Interviewer: The target is the activation region of a bacterial vitamin B12 dependent methionine synthase.

Target sequence: MVQTYKPEKEECMPDKRIFLARAGAKYSTLARDQLIKKINSLFLEAYDQIDPVVWYSFFEKSELPKELIPDTFENVGKITIFLSTLGKKIDMLIEYYSDSGKTFESLIVDSWASESLEKLNENVDRKFREQFGAGTMRFSPGYGNVDMRMNKYIVERLLRADQVKVLESGVMIPRKTTTCMIGWLSV

Starting minibinder: MREEFEFDGERFVQSFDDKNAELIELLGEIFNETDDPVFKRILFRVLVKLAETRPGIRIRRVR

Structure prediction before any mutation:
Amino acid sequence: MVQTYKPEKEECMPDKRIFLARAGAKYSTLARDQLIKKINSLFLEAYDQIDPVVWYSFFEKSELPKELIPDTFENVGKITIFLSTLGKKIDMLIEYYSDSGKTFESLIVDSWASESLEKLNENVDRKFREQFGAGTMRFSPGYGNVDMRMNKYIVERLLRADQVKVLESGVMIPRKTTTCMIGWLSV
Amino acid sequence: MREEFEFDGERFVQSFDDKNAELIELLGEIFNETDDPVFKRILFRVLVKLAETRPGIRIRRVR
Repeated sequence: MVQTYKPEKEECMPDKRIFLARAGAKYSTLARDQLIKKINSLFLEAYDQIDPVVWYSFFEKSELPKELIPDTFENVGKITIFLSTLGKKIDMLIEYYSDSGKTFESLIVDSWASESLEKLNENVDRKFREQFGAGTMRFSPGYGNVDMRMNKYIVERLLRADQVKVLESGVMIPRKTTTCMIGWLSV
Repeated sequence: MREEFEFDGERFVQSFDDKNAELIELLGEIFNETDDPVFKRILFRVLVKLAETRPGIRIRRVR
């Protein structure tokens, strides 16, 4: 049975950043402070634009096609598969800056969003490990023996996540979207 | 950087589009000064992408 939940935005916040102003720095402190303030403002803007969603389900390994099973899951009986996305609005913000000729701003938002998605995945991972105990590292299609095009099977057949489109290549839209598999060793 | 030259009896100027040089330098300083691993990863991705942008060569007629 597929389940869906909407994480709190705080679950997608990368670990806190600390900017240290160095007294007596060789370079202009004002220019650096202004750039840091702009970067922080872009982080806050990006954070405001995320709309996180997670789909997940639990499977017996025997229920899944062989092509989806990582070689590293030999001693695994049960598998969690989850799909996480930051939603389309963060993609639109990145595109807005890119289309406006604001390449720096686009790159900052894009890079922050990648960190945000990873933080969400870490938190989702931790919740399942609290439930199931010892498991494999998170595995995504596109690595090892599992083709990235298996993303289409996961999204459309297993999780039926209608907010996520999968291109022929296995690339997912919205772009800040991840599929993850965890194999459980204790159950 | 600007260089003038003559071709076919007309004068031209060649210039490089150097718009990212100052930004890359400042981002590099911030990158070296921060101890926050998340912020370093963010800045590194941005620095790599900006460094891939080369100054453009622009040629225009000079009167």

Designer: Every structure and binding effect here comes from computation rather than measurement.

Interviewer: Does K49L weaken binding?

Designer: Yes, it is predicted to, sharply. Binder Lys49, on helix 2, rests against the target's Leu107, and with leucine no reliable complex emerges. That contact doesn't explain the loss, since leucine should suit a nonpolar neighbour. The starting design remains the incumbent.

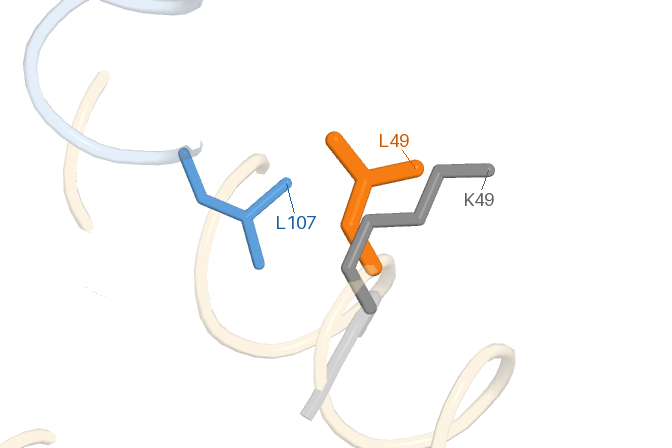
K49L beside target Leu107, with the old side chain gray, the new one orange and target residues blue. These views use one predicted model apiece and draw its polar contacts as dashes; a bond that most other predictions lack is treated as absent in the text.

Interviewer: Is L26F+E33V+F39L harmful or helpful?

Designer: Very harmful, the prediction suggests, leaving the binder's placement uncertain. Binder Leu26 meets target Ala31 and Leu35, binder Glu33 forms a salt bridge with target Arg32, and binder Phe39 lies against target Phe19, Ile39 and Phe43. Valine cannot keep that bridge, but no substitution can be blamed alone.

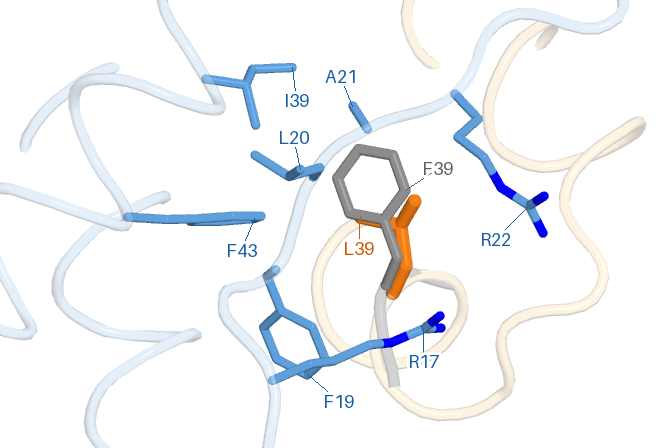
F39L near target Phe19, Ile39 and Phe43.

Interviewer: Does L23Y+F39L+V46M outperform the incumbent?

Designer: No, it is predicted to underperform badly, with no dependable binding mode. Binder Leu23, on helix 1, touches target Leu35 and Phe104, while binder Val46, on helix 2, fits against target Phe104, Leu107 and Ile108. Larger side chains may crowd this hydrophobic patch.

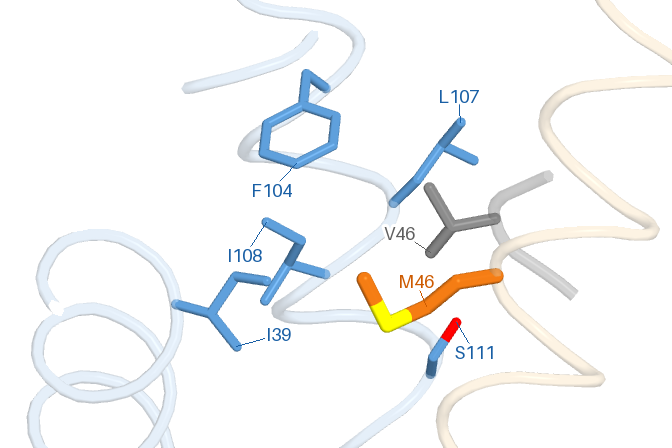
V46M among target Phe104, Leu107 and Ile108.

Interviewer: Does E33Y+F39W+V46M reduce binding?

Designer: Yes, predicted binding falls steeply, and no clear docking position remains. The design removes the charge paired with target Arg32 and enlarges two hydrophobic contact residues. Either could contribute.

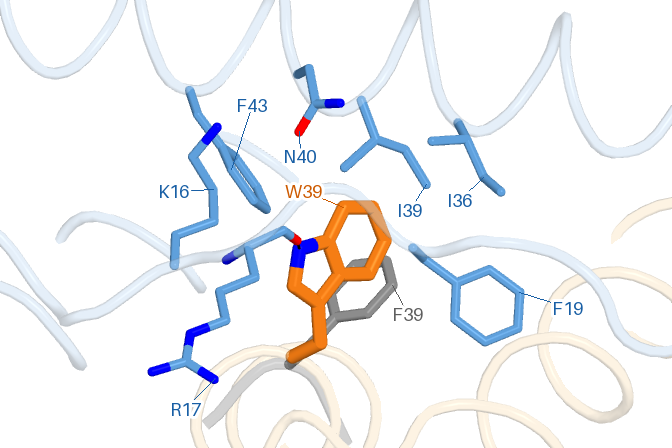
F39W near target Phe19, Ile36, Ile39 and Phe43.

Interviewer: How does Q14I look?

Designer: Very promising: predicted binding improves greatly, and this becomes the incumbent. Binder position 14, on strand 2, has no lasting target contact before or after, and binder Arg45 stops leaning on target Glu115, so contacts don't explain the gain. Isoleucine favors strands and may steady the binder's fold.

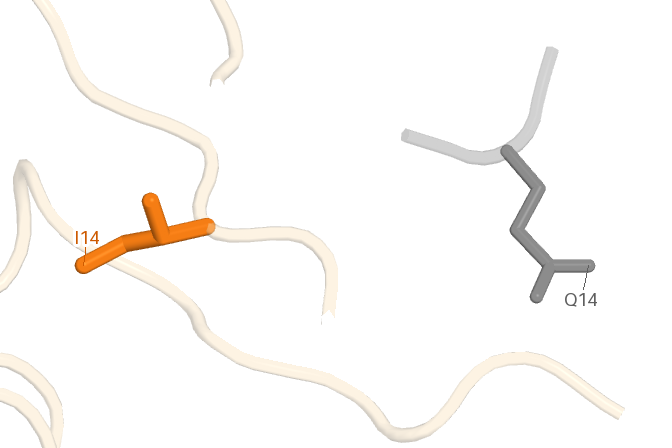
Q14I, with the old binder overlaid on the new pose and no target residue close enough to draw.

Interviewer: Does E29Q+K49L+R54Q weaken binding?

Designer: No, it strengthens predicted binding, and all three carry forward. Binder Gln29 grazes target Tyr27 as well as Arg32, binder Leu49 keeps lysine's contact with target Leu107, and loop position 54 still brushes target Thr103 but leaves Phe104. Hydrogen bonds from binder Ile42 and Arg45 to target Ser111 disappear, so the gain has no obvious source. K49L, damaging alone earlier, is acceptable in this company.

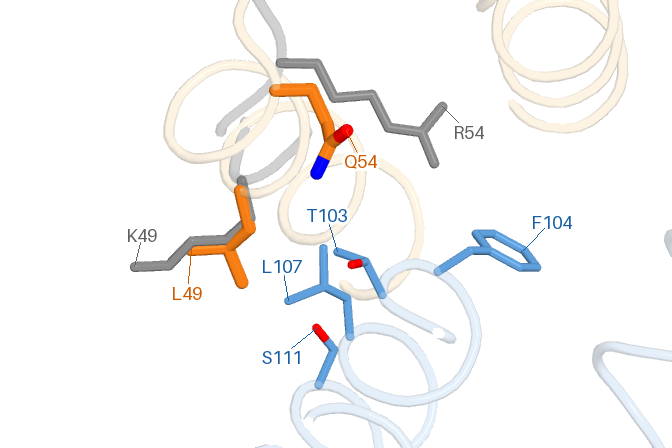
K49L+R54Q near target Thr103, Phe104 and Leu107.

Interviewer: Is I42Y harmful or helpful?

Designer: Severely harmful, by prediction. Binder Ile42, on helix 2, nestles among target Phe43, Ser111, Trp112 and Glu115, and with tyrosine no convincing complex forms. The site probably lacks room for a large ring with a polar tip.

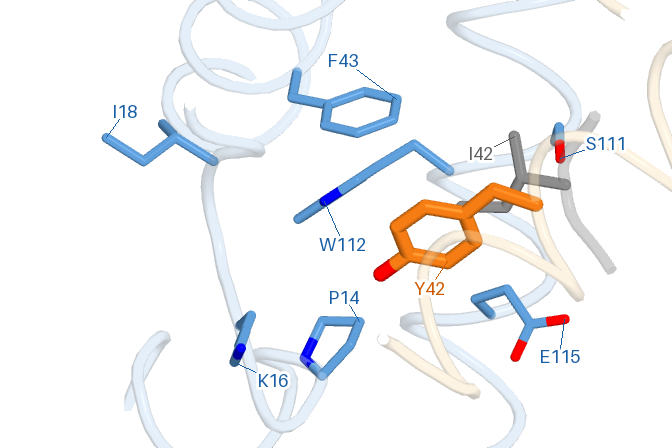
I42Y among target Phe43, Ser111, Trp112 and Glu115.

Interviewer: Does Q29A+I30V+V46L outperform the incumbent?

Designer: No, its computed binding falls far short, and its placement is unresolved. Binder Gln29 is peripheral, but binder Ile30 presses on target Leu35 and Ile36. Shortening it while enlarging binder Val46 may spoil the fit of both helices.

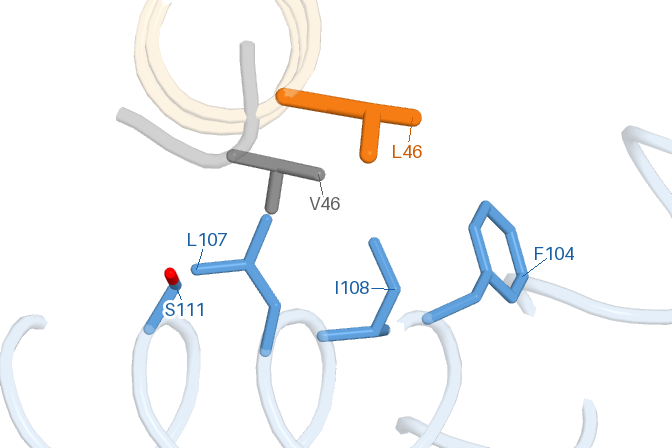
V46L near target Phe104, Leu107 and Ile108.

Interviewer: Does Q29E+D36N+F39L reduce binding?

Designer: No, predicted binding holds, and the incumbent stays. Binder Glu29 gains a salt bridge to target Arg32. In the binder's loop, Asn36 hydrogen bonds to target Asp15, replacing a like-charge pairing. Binder Leu39 keeps target Ile18 and Phe43 but trades Ile39 for Leu20. These effects may be small or may cancel.

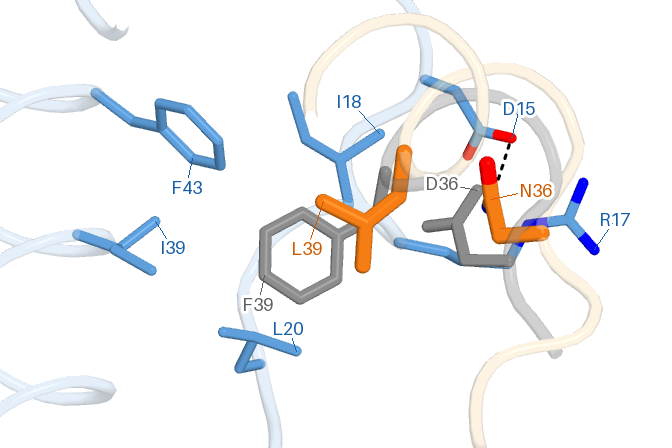
D36N+F39L near target Asp15, Ile18, Leu20 and Phe43.

Interviewer: How does I14T+Q29E+Q54E look?

Designer: Poor; modelled binding deteriorates. Binder Glu29 again pairs with target Arg32, binder position 54 still only skims target Thr103, and binder Thr14 stays off the interface. Given the earlier gain from Q14I, losing that isoleucine is a plausible cause, though it isn't isolated here.

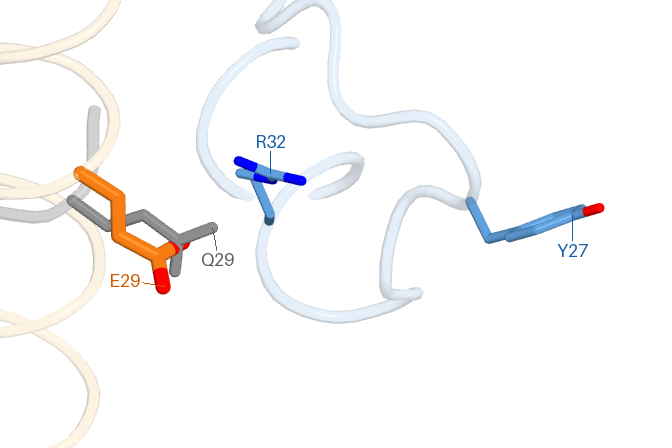
Q29E beside target Tyr27 and Arg32.

Interviewer: Does F5Y weaken binding?

Designer: Yes, it is expected to. Neither side chain at binder position 5, on strand 1, holds a contact with the target. The added hydroxyl might disturb the binder's own packing.

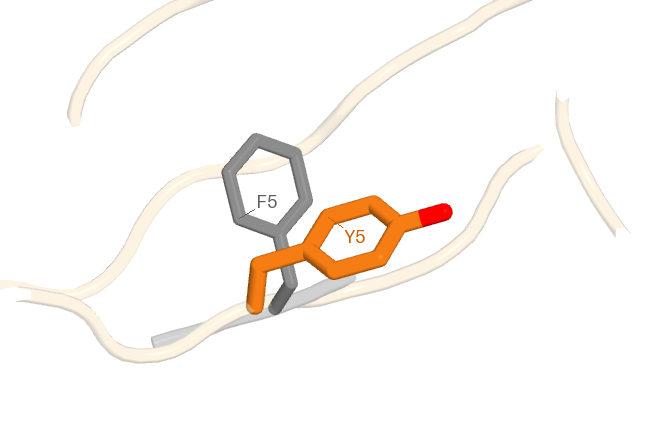
F5Y, with no target residue near enough to show.

Interviewer: Is L23Q+I42Y+R45S harmful or helpful?

Designer: Very harmful in the prediction, which finds no trustworthy arrangement. I42Y is already damaging alone and could suffice. Binder Gln23 also brings a polar group where leucine meets target Leu35 and Phe104. Serine replaces binder Arg45, which touches target Ser111 but sits near the like-charged target Lys176.

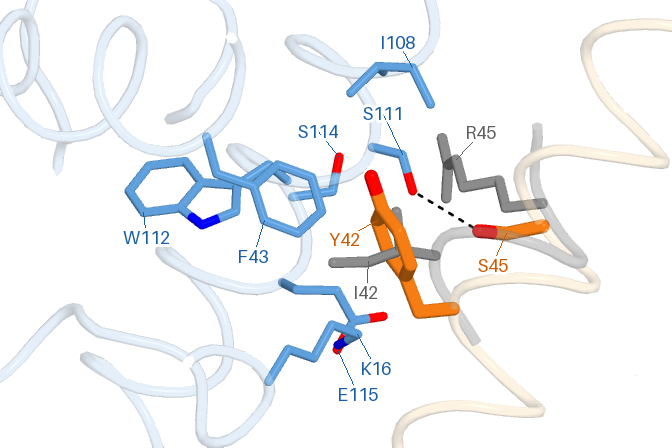
I42Y+R45S near target Phe43, Ser111, Trp112 and Glu115.

Interviewer: Does L26K+D36E+V38L outperform the incumbent?

Designer: No, it underperforms by a wide predicted margin. Binder Leu26 sits snugly against target Ala31, Arg32 and Leu35, whereas lysine scarcely reaches them. Binder Glu36 picks up target Arg17, and binder Leu38 adds target Pro14 to Asp15, Ile18 and Glu115. Lost hydrophobic packing and a positive charge near target Arg32 may outweigh those additions.

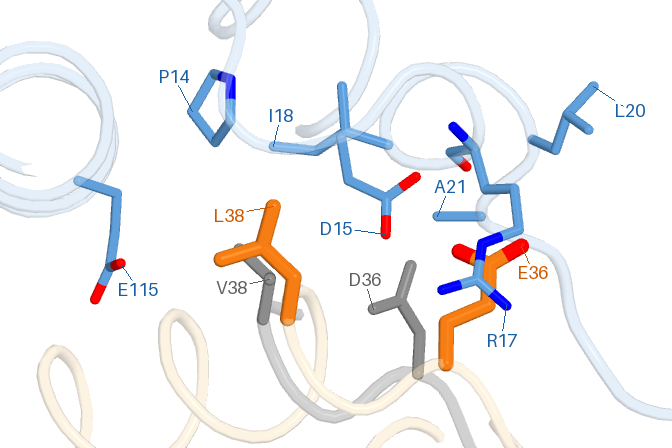
D36E+V38L near target Pro14, Asp15, Arg17 and Glu115.

Interviewer: Does G28V+L50M+A51G reduce binding?

Designer: No, it increases predicted binding and becomes the incumbent. Binder Met50 lies against target Leu107, as leucine does, and binder Gln54 now settles onto target Thr103. Binder positions 28 and 51, on helices 1 and 2, have no persistent target contact either way. The helices may adjust subtly, but the credit belongs to the set.

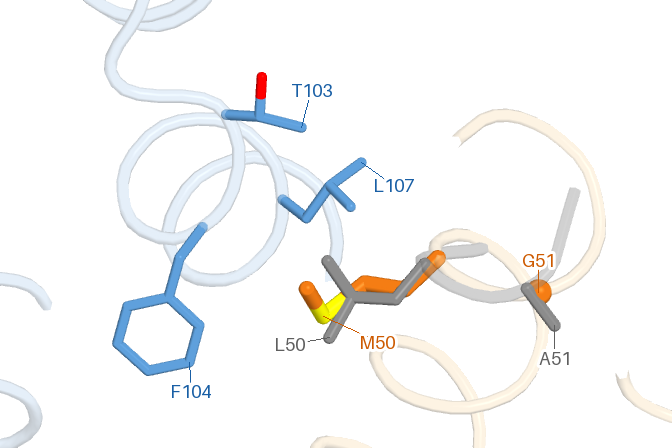
L50M+A51G near target Thr103, Phe104 and Leu107.

Interviewer: How does E33I+T34Q+F39V look?

Designer: Unremarkable, with predicted binding about unchanged, so the incumbent stays. Binder Ile33 touches target Ala21 and Arg32 without the salt bridge, while binder Gln29 hydrogen bonds to that arginine. Binder loop position 34, previously unengaged, bonds to the backbone of target Ala21. Binder position 39 moves from target Ile39 and Phe43 to Ile18 and Leu20. Binder Leu27 also loses target Leu35, and binder Val38 loses target Glu115, so gains and losses may balance.

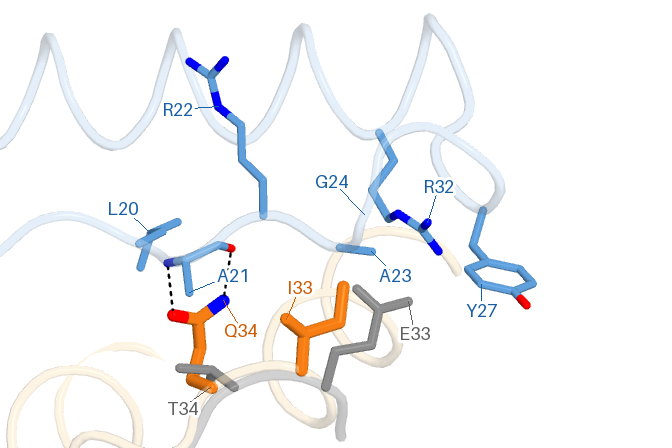
E33I+T34Q near target Leu20, Ala21 and Arg32.

Interviewer: Does D36Q weaken binding?

Designer: No, computed binding looks unaffected, and the substitution isn't kept. Binder Gln36 removes the like-charge pairing with target Asp15 and hydrogen bonds to the backbone of target Ala21. Meanwhile binder Phe39 leaves target Ile39 for Asp15 and Leu20. Relieving the apparent repulsion brings no net benefit.

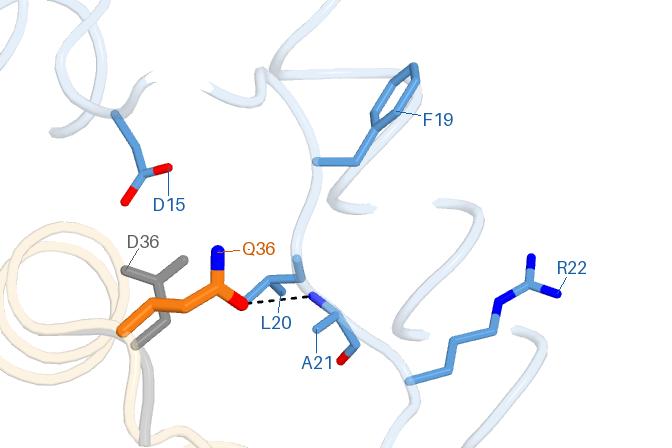
D36Q near target Asp15, Leu20 and Ala21.

Interviewer: Which design is best overall?

Designer: The one carrying Q14I+G28V+E29Q+K49L+L50M+A51G+R54Q. It is predicted to bind far better than the start, with a confidently modelled interface.

Final sequence: MREEFEFDGERFVISFDDKNAELIELLVQIFNETDDPVFKRILFRVLVLMGETQPGIRIRRVR

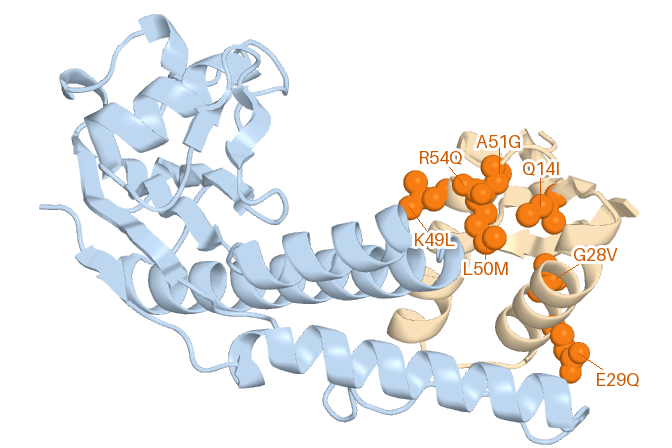
The final complex, target pale blue and binder pale orange, with side chains that differ from the start as orange spheres.

Interviewer: What does this target want from a binder?

Designer: The predictions favor closely fitting hydrophobic side chains on two helices. Binder Leu23, Leu26, Leu27 and Ile30 gather around target Leu35. Binder Phe39 and Ile42 cover target Phe43, and binder Val46, Leu49 and Met50 surround target Leu107. Salt bridges join binder Glu33 to target Arg32 and binder Arg41 to target Glu115, though the first can be traded for other contacts. Away from the interface, the binder's strands do best with Ile14 and Phe5.

The predictions disfavor tyrosine at binder position 42. Designs that enlarge position 46 or put polar residues at 23 or 26 also fare badly, though that evidence comes only from combined substitutions. Position 39 can accept smaller hydrophobic residues in some combinations, and extra hydrogen bonds from the loop at 34 and 36 bring no predicted gain.